# Reading an interface: a nanobody against a nucleoside diphosphate kinase regulator

How does a binder cover exposed hydrophobic side chains while satisfying the charged groups beside them? That is the problem at this site on the nucleoside diphosphate kinase regulator from Oligoflexus, where leucines and aromatic rings lie among acidic residues. Our binder is a nanobody (VHH). All structures and binding effects here are computed, and none has been tested experimentally.

The target, possibly one domain of the protein: MKTNNSIIISERDYNDLVNMLESLSTSDFRKASFLEEEMLRAEIVESGNMPPEVVAMNSNVRFVDMESGEVLGVQVTYPWDSNIDEGKVSVLAPLGSALLGLGVGQEIAWPLPNGRTKNLRVVRVEKETESAVAM

The starting nanobody: QVQLVESGGGLVQPGGSLRLSCAASGFTSLFDGLYWVRQAPGKGPEWLSHMDVDSGTTKYTDSVKGRFTISRDNAKNTLYLQMNSLKPDDTAVYYCVAYSEMLGGGDYWGQGTQVTVSS

Numbering runs sequentially along each chain, without an antibody numbering scheme. Every change is in the binder, and each round is judged against the parent sequence, the best design so far.

## The three CDR loops

Round 1 makes S29F+L30Y+S55G+G104H. In CDR1, S29 hydrogen-bonds to target D65 and E70, its backbone bonds to target E70 and K118, and L30 rests on target L72. S55 in CDR2 grazes target N114, and G104 in CDR3 grazes target A93 and P94. Under these changes, predicted affinity goes down sharply. No reliable pose emerges. Replacing a hydroxyl with a phenyl ring beside carboxylates is a plausible cause, though any of the changes could contribute.

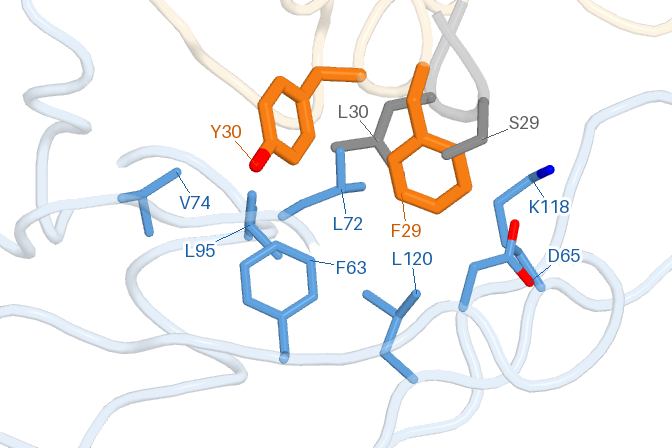
S29F and L30Y, with old side chains in gray, new ones in orange, and target residues including D65, L72 and K118 in blue. The close-ups each come from a single predicted structure, whose polar contacts are dashed; the discussion ignores those that don't recur across predictions.

Round 2 makes S55T+Y108F. S55 lies at the edge of target N114, and Y108 in CDR3 packs against target I84. Introduced into the parent sequence, the pair produces a predicted gain in binding. T55 brushes target N114 and R116, while F108 stays on I84. Binder Q1 gains a backbone hydrogen bond with target D85, and binder D54 meets target R116. Both changes reduce polarity, which may help, but their effects cannot be separated. Both are carried forward.

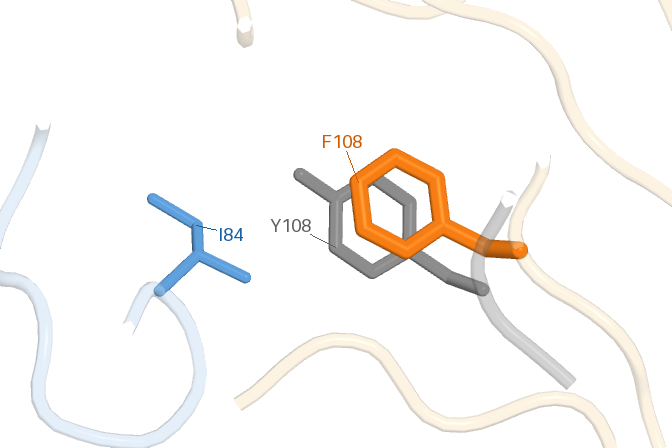
Y108F beside target I84.

Round 3 makes G33S+T55S+D107L+F108Y. G33 in CDR1 and D107 in CDR3 have no lasting target contact, while the other changes reverse round 2 near target N114 and I84. Modeled affinity decreases greatly, and the complex has no dependable pose. Since the starting design docks with S55 and Y108, suspicion falls on G33S or D107L, perhaps acting through loop shape.

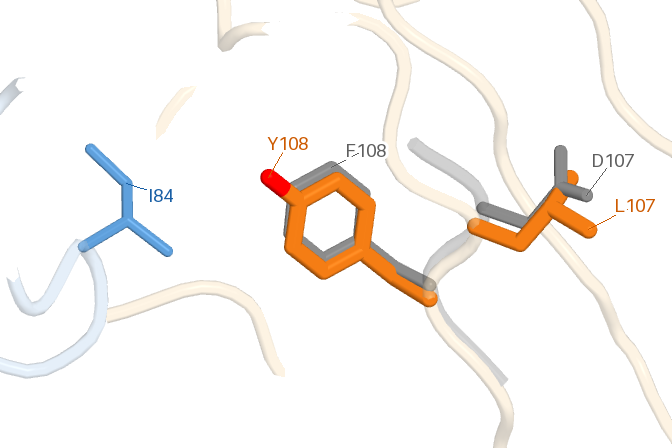
F108Y and D107L, with target I84.

Round 4 makes F27L+D52S+Y99G+G106Y. F27 in CDR1 packs against target V74 and I84, whereas D52 in CDR2 and Y99 and G106 in CDR3 make no persistent contact. Under this set, computed affinity goes up.

Y106 now packs on target I84 and hydrogen-bonds to target D85, a natural pairing for a ring with a polar tip. L27, S52 and G99 stay clear of the target. Binder T28 gains target L72, and binder L30 gains target F63 and L95. The Q1 bond, the D54 contact with R116 and the F108 packing on I84 disappear. The whole interface adjusts, so no single change earns the credit. All four enter the parent sequence.

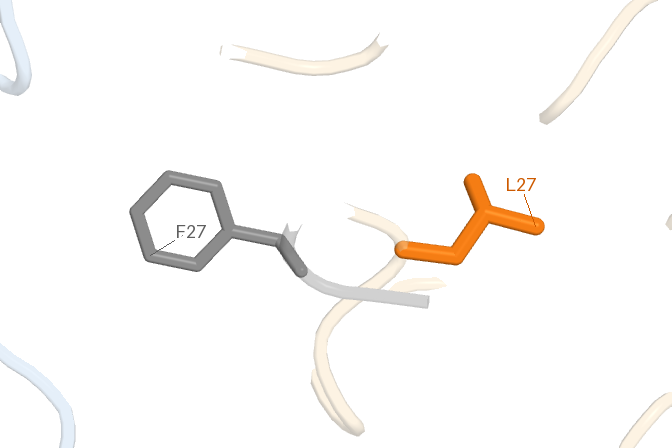
F27L, with the old binder laid onto the new pose and no target residue close enough to draw.

## CDR1 and its CDR3 neighbors

Round 5 makes S29N alone, at the serine bonded to target D65, E70 and K118. The change produces a large predicted loss in binding. Yet N29 keeps those bonds, adds one to target S68 and packs against E70. The contacts do not explain the loss. Perhaps the larger amide fits with strain or costs more to strip of water; extra hydrogen bonds need not mean a better design.

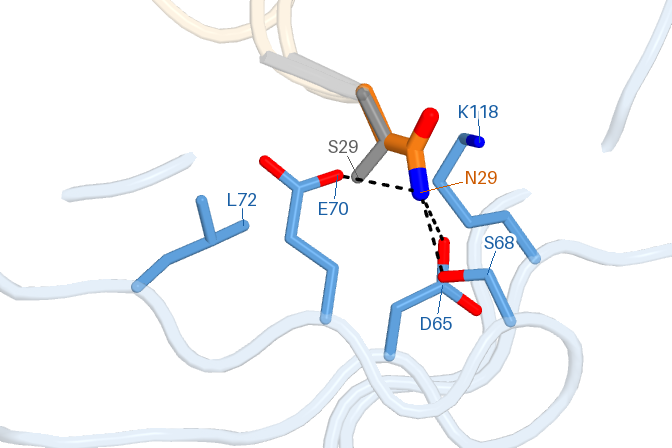
S29N among target D65, S68, E70, L72 and K118.

Round 6 makes T28M+L30D+E101S+Y106R. T28 touches target L72, L30 sits against target F63, L72 and L95, E101 in CDR3 skims target P94, and Y106 engages target I84 and D85. Expected affinity decreases steeply, with no trustworthy pose. L30D is a likely contributor, because it brings a charge to a hydrophobic patch.

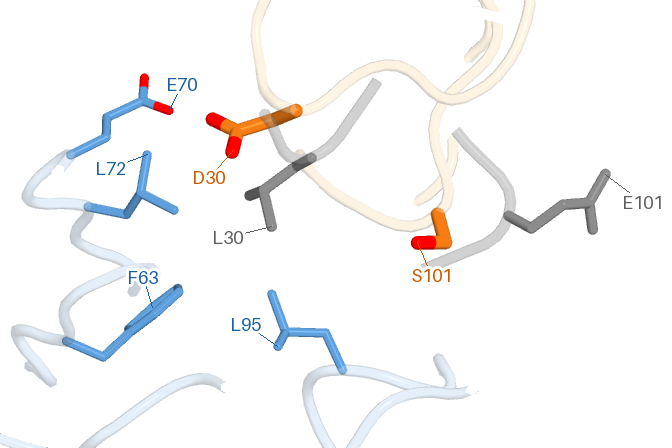
L30D and E101S laid onto the earlier pose, with target F63, E70, L72 and L95.

Round 7 makes L30F+M102Y. L30 occupies that same patch. M102 in CDR3 forms a backbone-to-backbone hydrogen bond with target L95 and packs against target L95, W110 and K118. Under this pair, predicted affinity falls a long way. The model finds no convincing placement, possibly because rigid rings cannot fit where the aliphatic chains do.

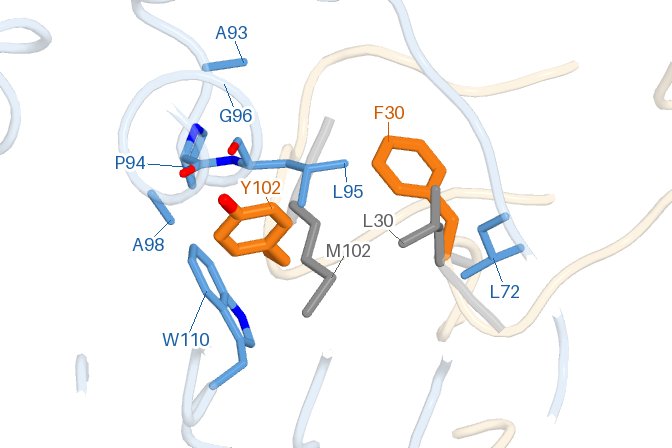
M102Y and L30F laid onto the earlier pose, with target residues including L72, L95 and W110.

Round 8 makes T28Y, replacing the threonine against target L72. This produces a large loss in modeled binding. Y28 only grazes target E70, and binder L27 takes over L72. Binder L30, T55 and L103 lose their packing on target L95, N114 and V89, respectively. A bulky residue here seems to disturb the seating of all three loops.

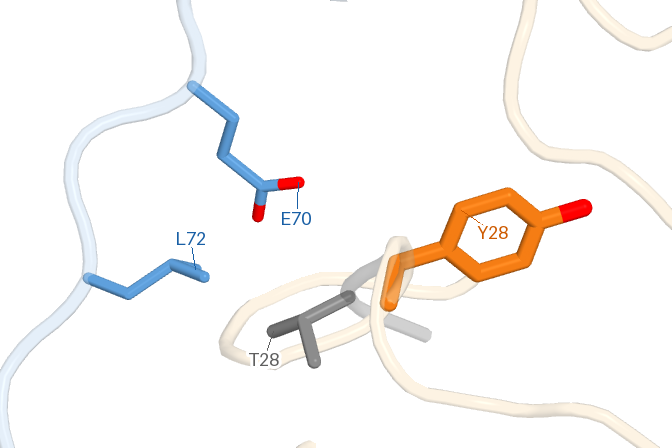
T28Y near target E70 and L72.

## CDR3 and the surface around target I84

Round 9 makes T55S+Y106P. T55 now packs on target N114, and Y106 spans target I84 and D85. Predicted affinity decreases markedly. Neither new residue holds a contact, although binder F108 returns to I84. That substitute apparently cannot make up for the lost tyrosine and threonine contacts, and proline may also constrain the loop.

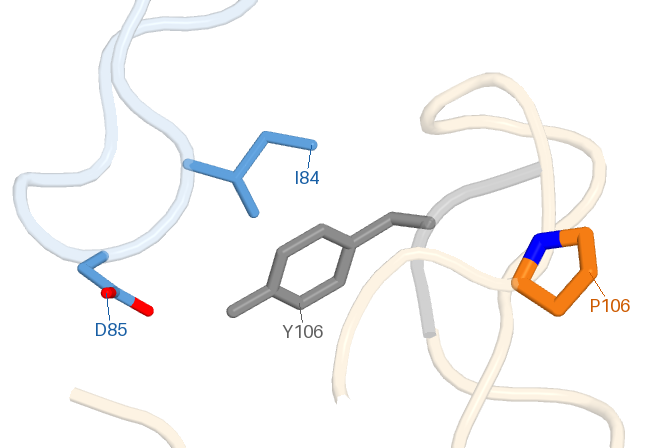
Y106P beside target I84 and D85.

Round 10 makes L103M, at a CDR3 leucine resting on target I84 and V89. Under L103M, computed affinity goes down. M103 touches the same partners, so the difference may lie in how snugly a flexible, unbranched chain fits them.

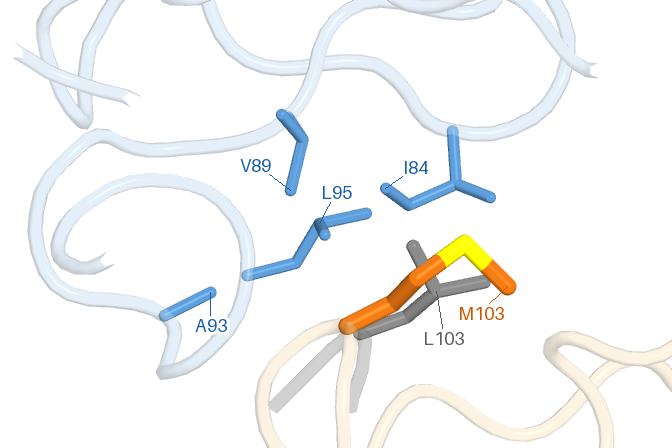
L103M with target I84, V89, A93 and L95.

Round 11 makes L103I, at the same leucine against target I84 and V89. It produces a large predicted loss in binding and leaves no credible pose. Isoleucine has the same atoms as leucine but branches nearer the backbone. Together with round 10, this suggests that the position needs leucine's shape as well as its hydrophobicity.

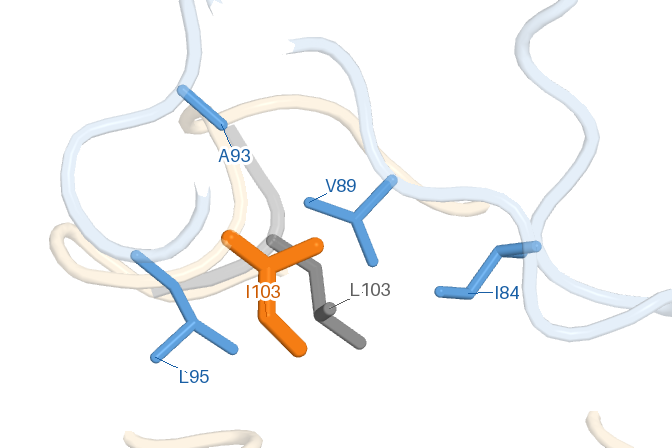
L103I with target I84, V89, A93 and L95.

Round 12 makes T28L+G104F. T28 contacts target L72, and G104 lightly touches target A93 and P94. Modeled affinity decreases sharply, and the docking is uncertain. Both changes add bulk, and G104F also gives up glycine's backbone freedom, so either could be responsible.

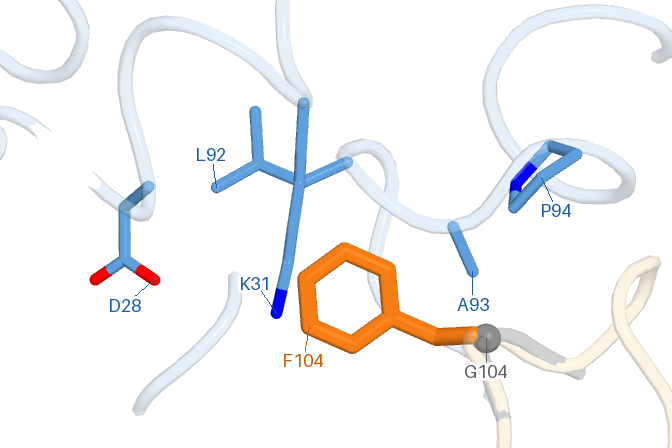
G104F near target residues including L92, A93 and P94.

Round 13 makes S29T+E101F+M102W+Y106D. The old residues supply, in order, the bonds around target D65 and E70, a slight touch on target P94, the hold on target L95 and W110, and the contacts with target I84 and D85. Under these changes, expected affinity drops far, with no reliable pose. Tryptophan may crowd its site and aspartate may repel target D85, but neither effect is isolated.

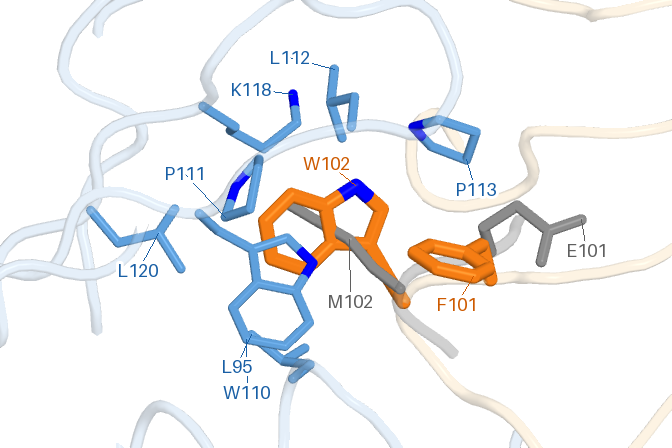
M102W and E101F with target residues including L95, W110 and L120.

Round 14 makes D107T, at a CDR3 position without a steady target partner. The change produces a predicted gain in binding. T107 has no steady partner either, so contacts offer no explanation. Removing a negative charge next to Y106, which reaches target D85, might ease repulsion, or threonine might favor the loop's bound shape. D107T joins the parent sequence.

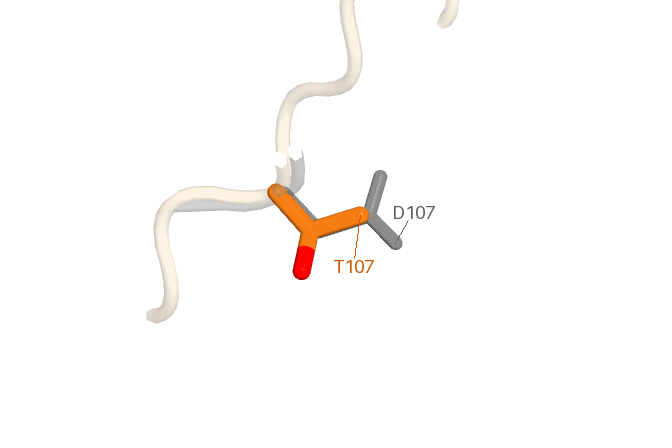
D107T, with no target residue close enough to draw.

## The hydrophobic patches and the CDR2 edge

Round 15 makes M102Y+Y106K. M102 bonds to the backbone of target L95 and now packs against target L95, W110 and L120, while Y106 meets target I84 and D85. Predicted affinity decreases greatly, and no dependable pose remains. Lysine could in principle pair with D85, but it lacks a ring to cover I84. M102Y, shared with round 7, is also suspect.

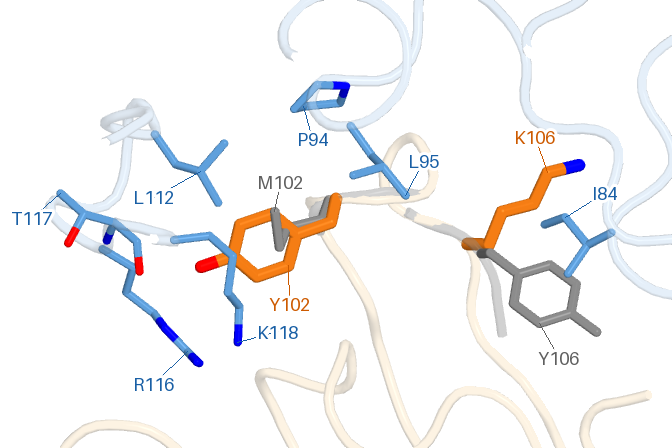
M102Y and Y106K with target residues including I84, L95 and K118.

Round 16 makes L30R+D54E+T55V+F108L. L30 covers target F63, L72 and L95, D54 and T55 lean on target L112 and N114, and F108 just reaches target D85. Under this set, computed affinity goes down steeply, without a convincing pose. As in round 6, a charge at binder position 30 is a likely cause, which leaves the other changes hard to judge.

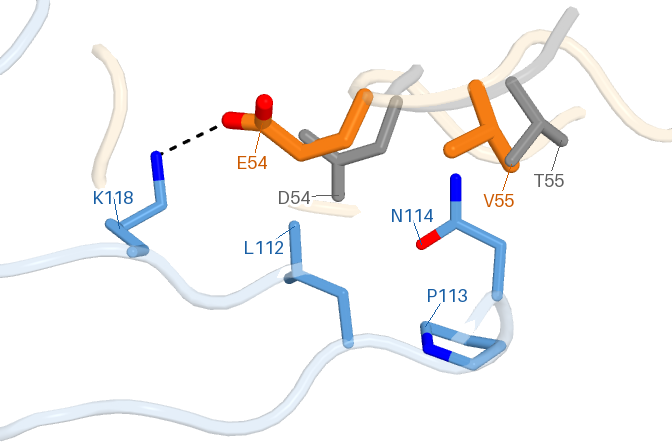
D54E and T55V with target L112, P113, N114 and K118.

Round 17 makes L30F+G33S+T55S+Y106P. L30 lies on target F63, L72 and L95, G33 has no regular partner, T55 meets target N114, and Y106 holds target I84 and D85. The combination produces a large predicted loss in binding.

F30 keeps target F63 and L72 but trades L95 for K118 and L120. S33, S55 and P106 make no lasting contact, and binder F108 returns to target I84. Binder T28, D54 and L103 lose target L72, L112 and V89, respectively. T55S+Y106P already gives a large loss in round 9, so L30F cannot be blamed alone. That a pose survives with F30 does point toward M102Y as the greater disruption in round 7.

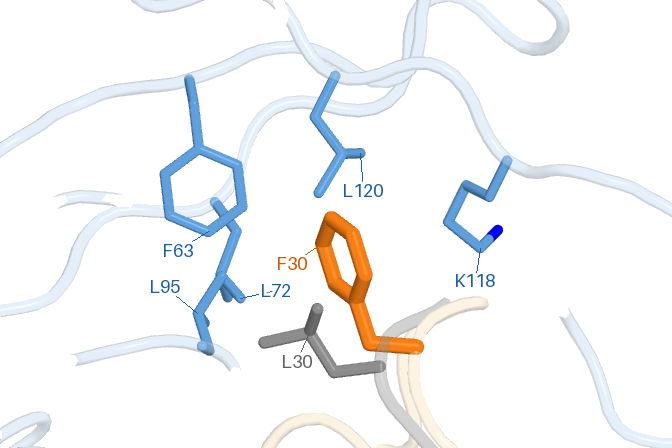
L30F among target F63, L72, L95, K118 and L120.

## What this target wants

The best design is the parent sequence from round 14, carrying F27L+D52S+S55T+Y99G+G106Y+D107T+Y108F. Its interface is modeled with confidence, and it is predicted to bind far better than the starting nanobody.

Its sequence: QVQLVESGGGLVQPGGSLRLSCAASGLTSLFDGLYWVRQAPGKGPEWLSHMSVDTGTTKYTDSVKGRFTISRDNAKNTLYLQMNSLKPDDTAVYYCVAGSEMLGGYTFWGQGTQVTVSS

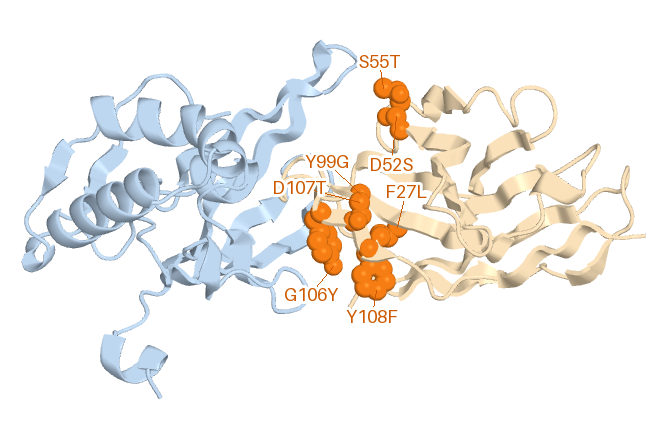
The final complex, with the target in pale blue, the binder in pale orange, and side chains that differ from the start as orange spheres.

In CDR1, the predictions favor a compact threonine at 28 against target L72, a small hydroxyl at 29 for target D65 and E70, and leucine at 30 on target F63, L72 and L95. In CDR2, D54 and T55 rest on target L112 and N114, though neither is tested alone.

In CDR3, they favor flexible methionine at 102 against target L95, W110 and L120, with its backbone bonded to L95. Position 103 prefers leucine on target I84 and V89, and tyrosine at 106 serves both target I84 and D85. Neutral threonine is favored over aspartate at 107.

The clearest things to avoid, judging by single changes, are a large ring at 28, an amide at 29 and even close substitutes for L103. Combined changes also argue against charge or rings at 30, rings at 102, bulk at 104 and the loss of Y106. Across this site, the predictions favor side chains that match the surface in shape over those that merely add size or hydrogen bonds.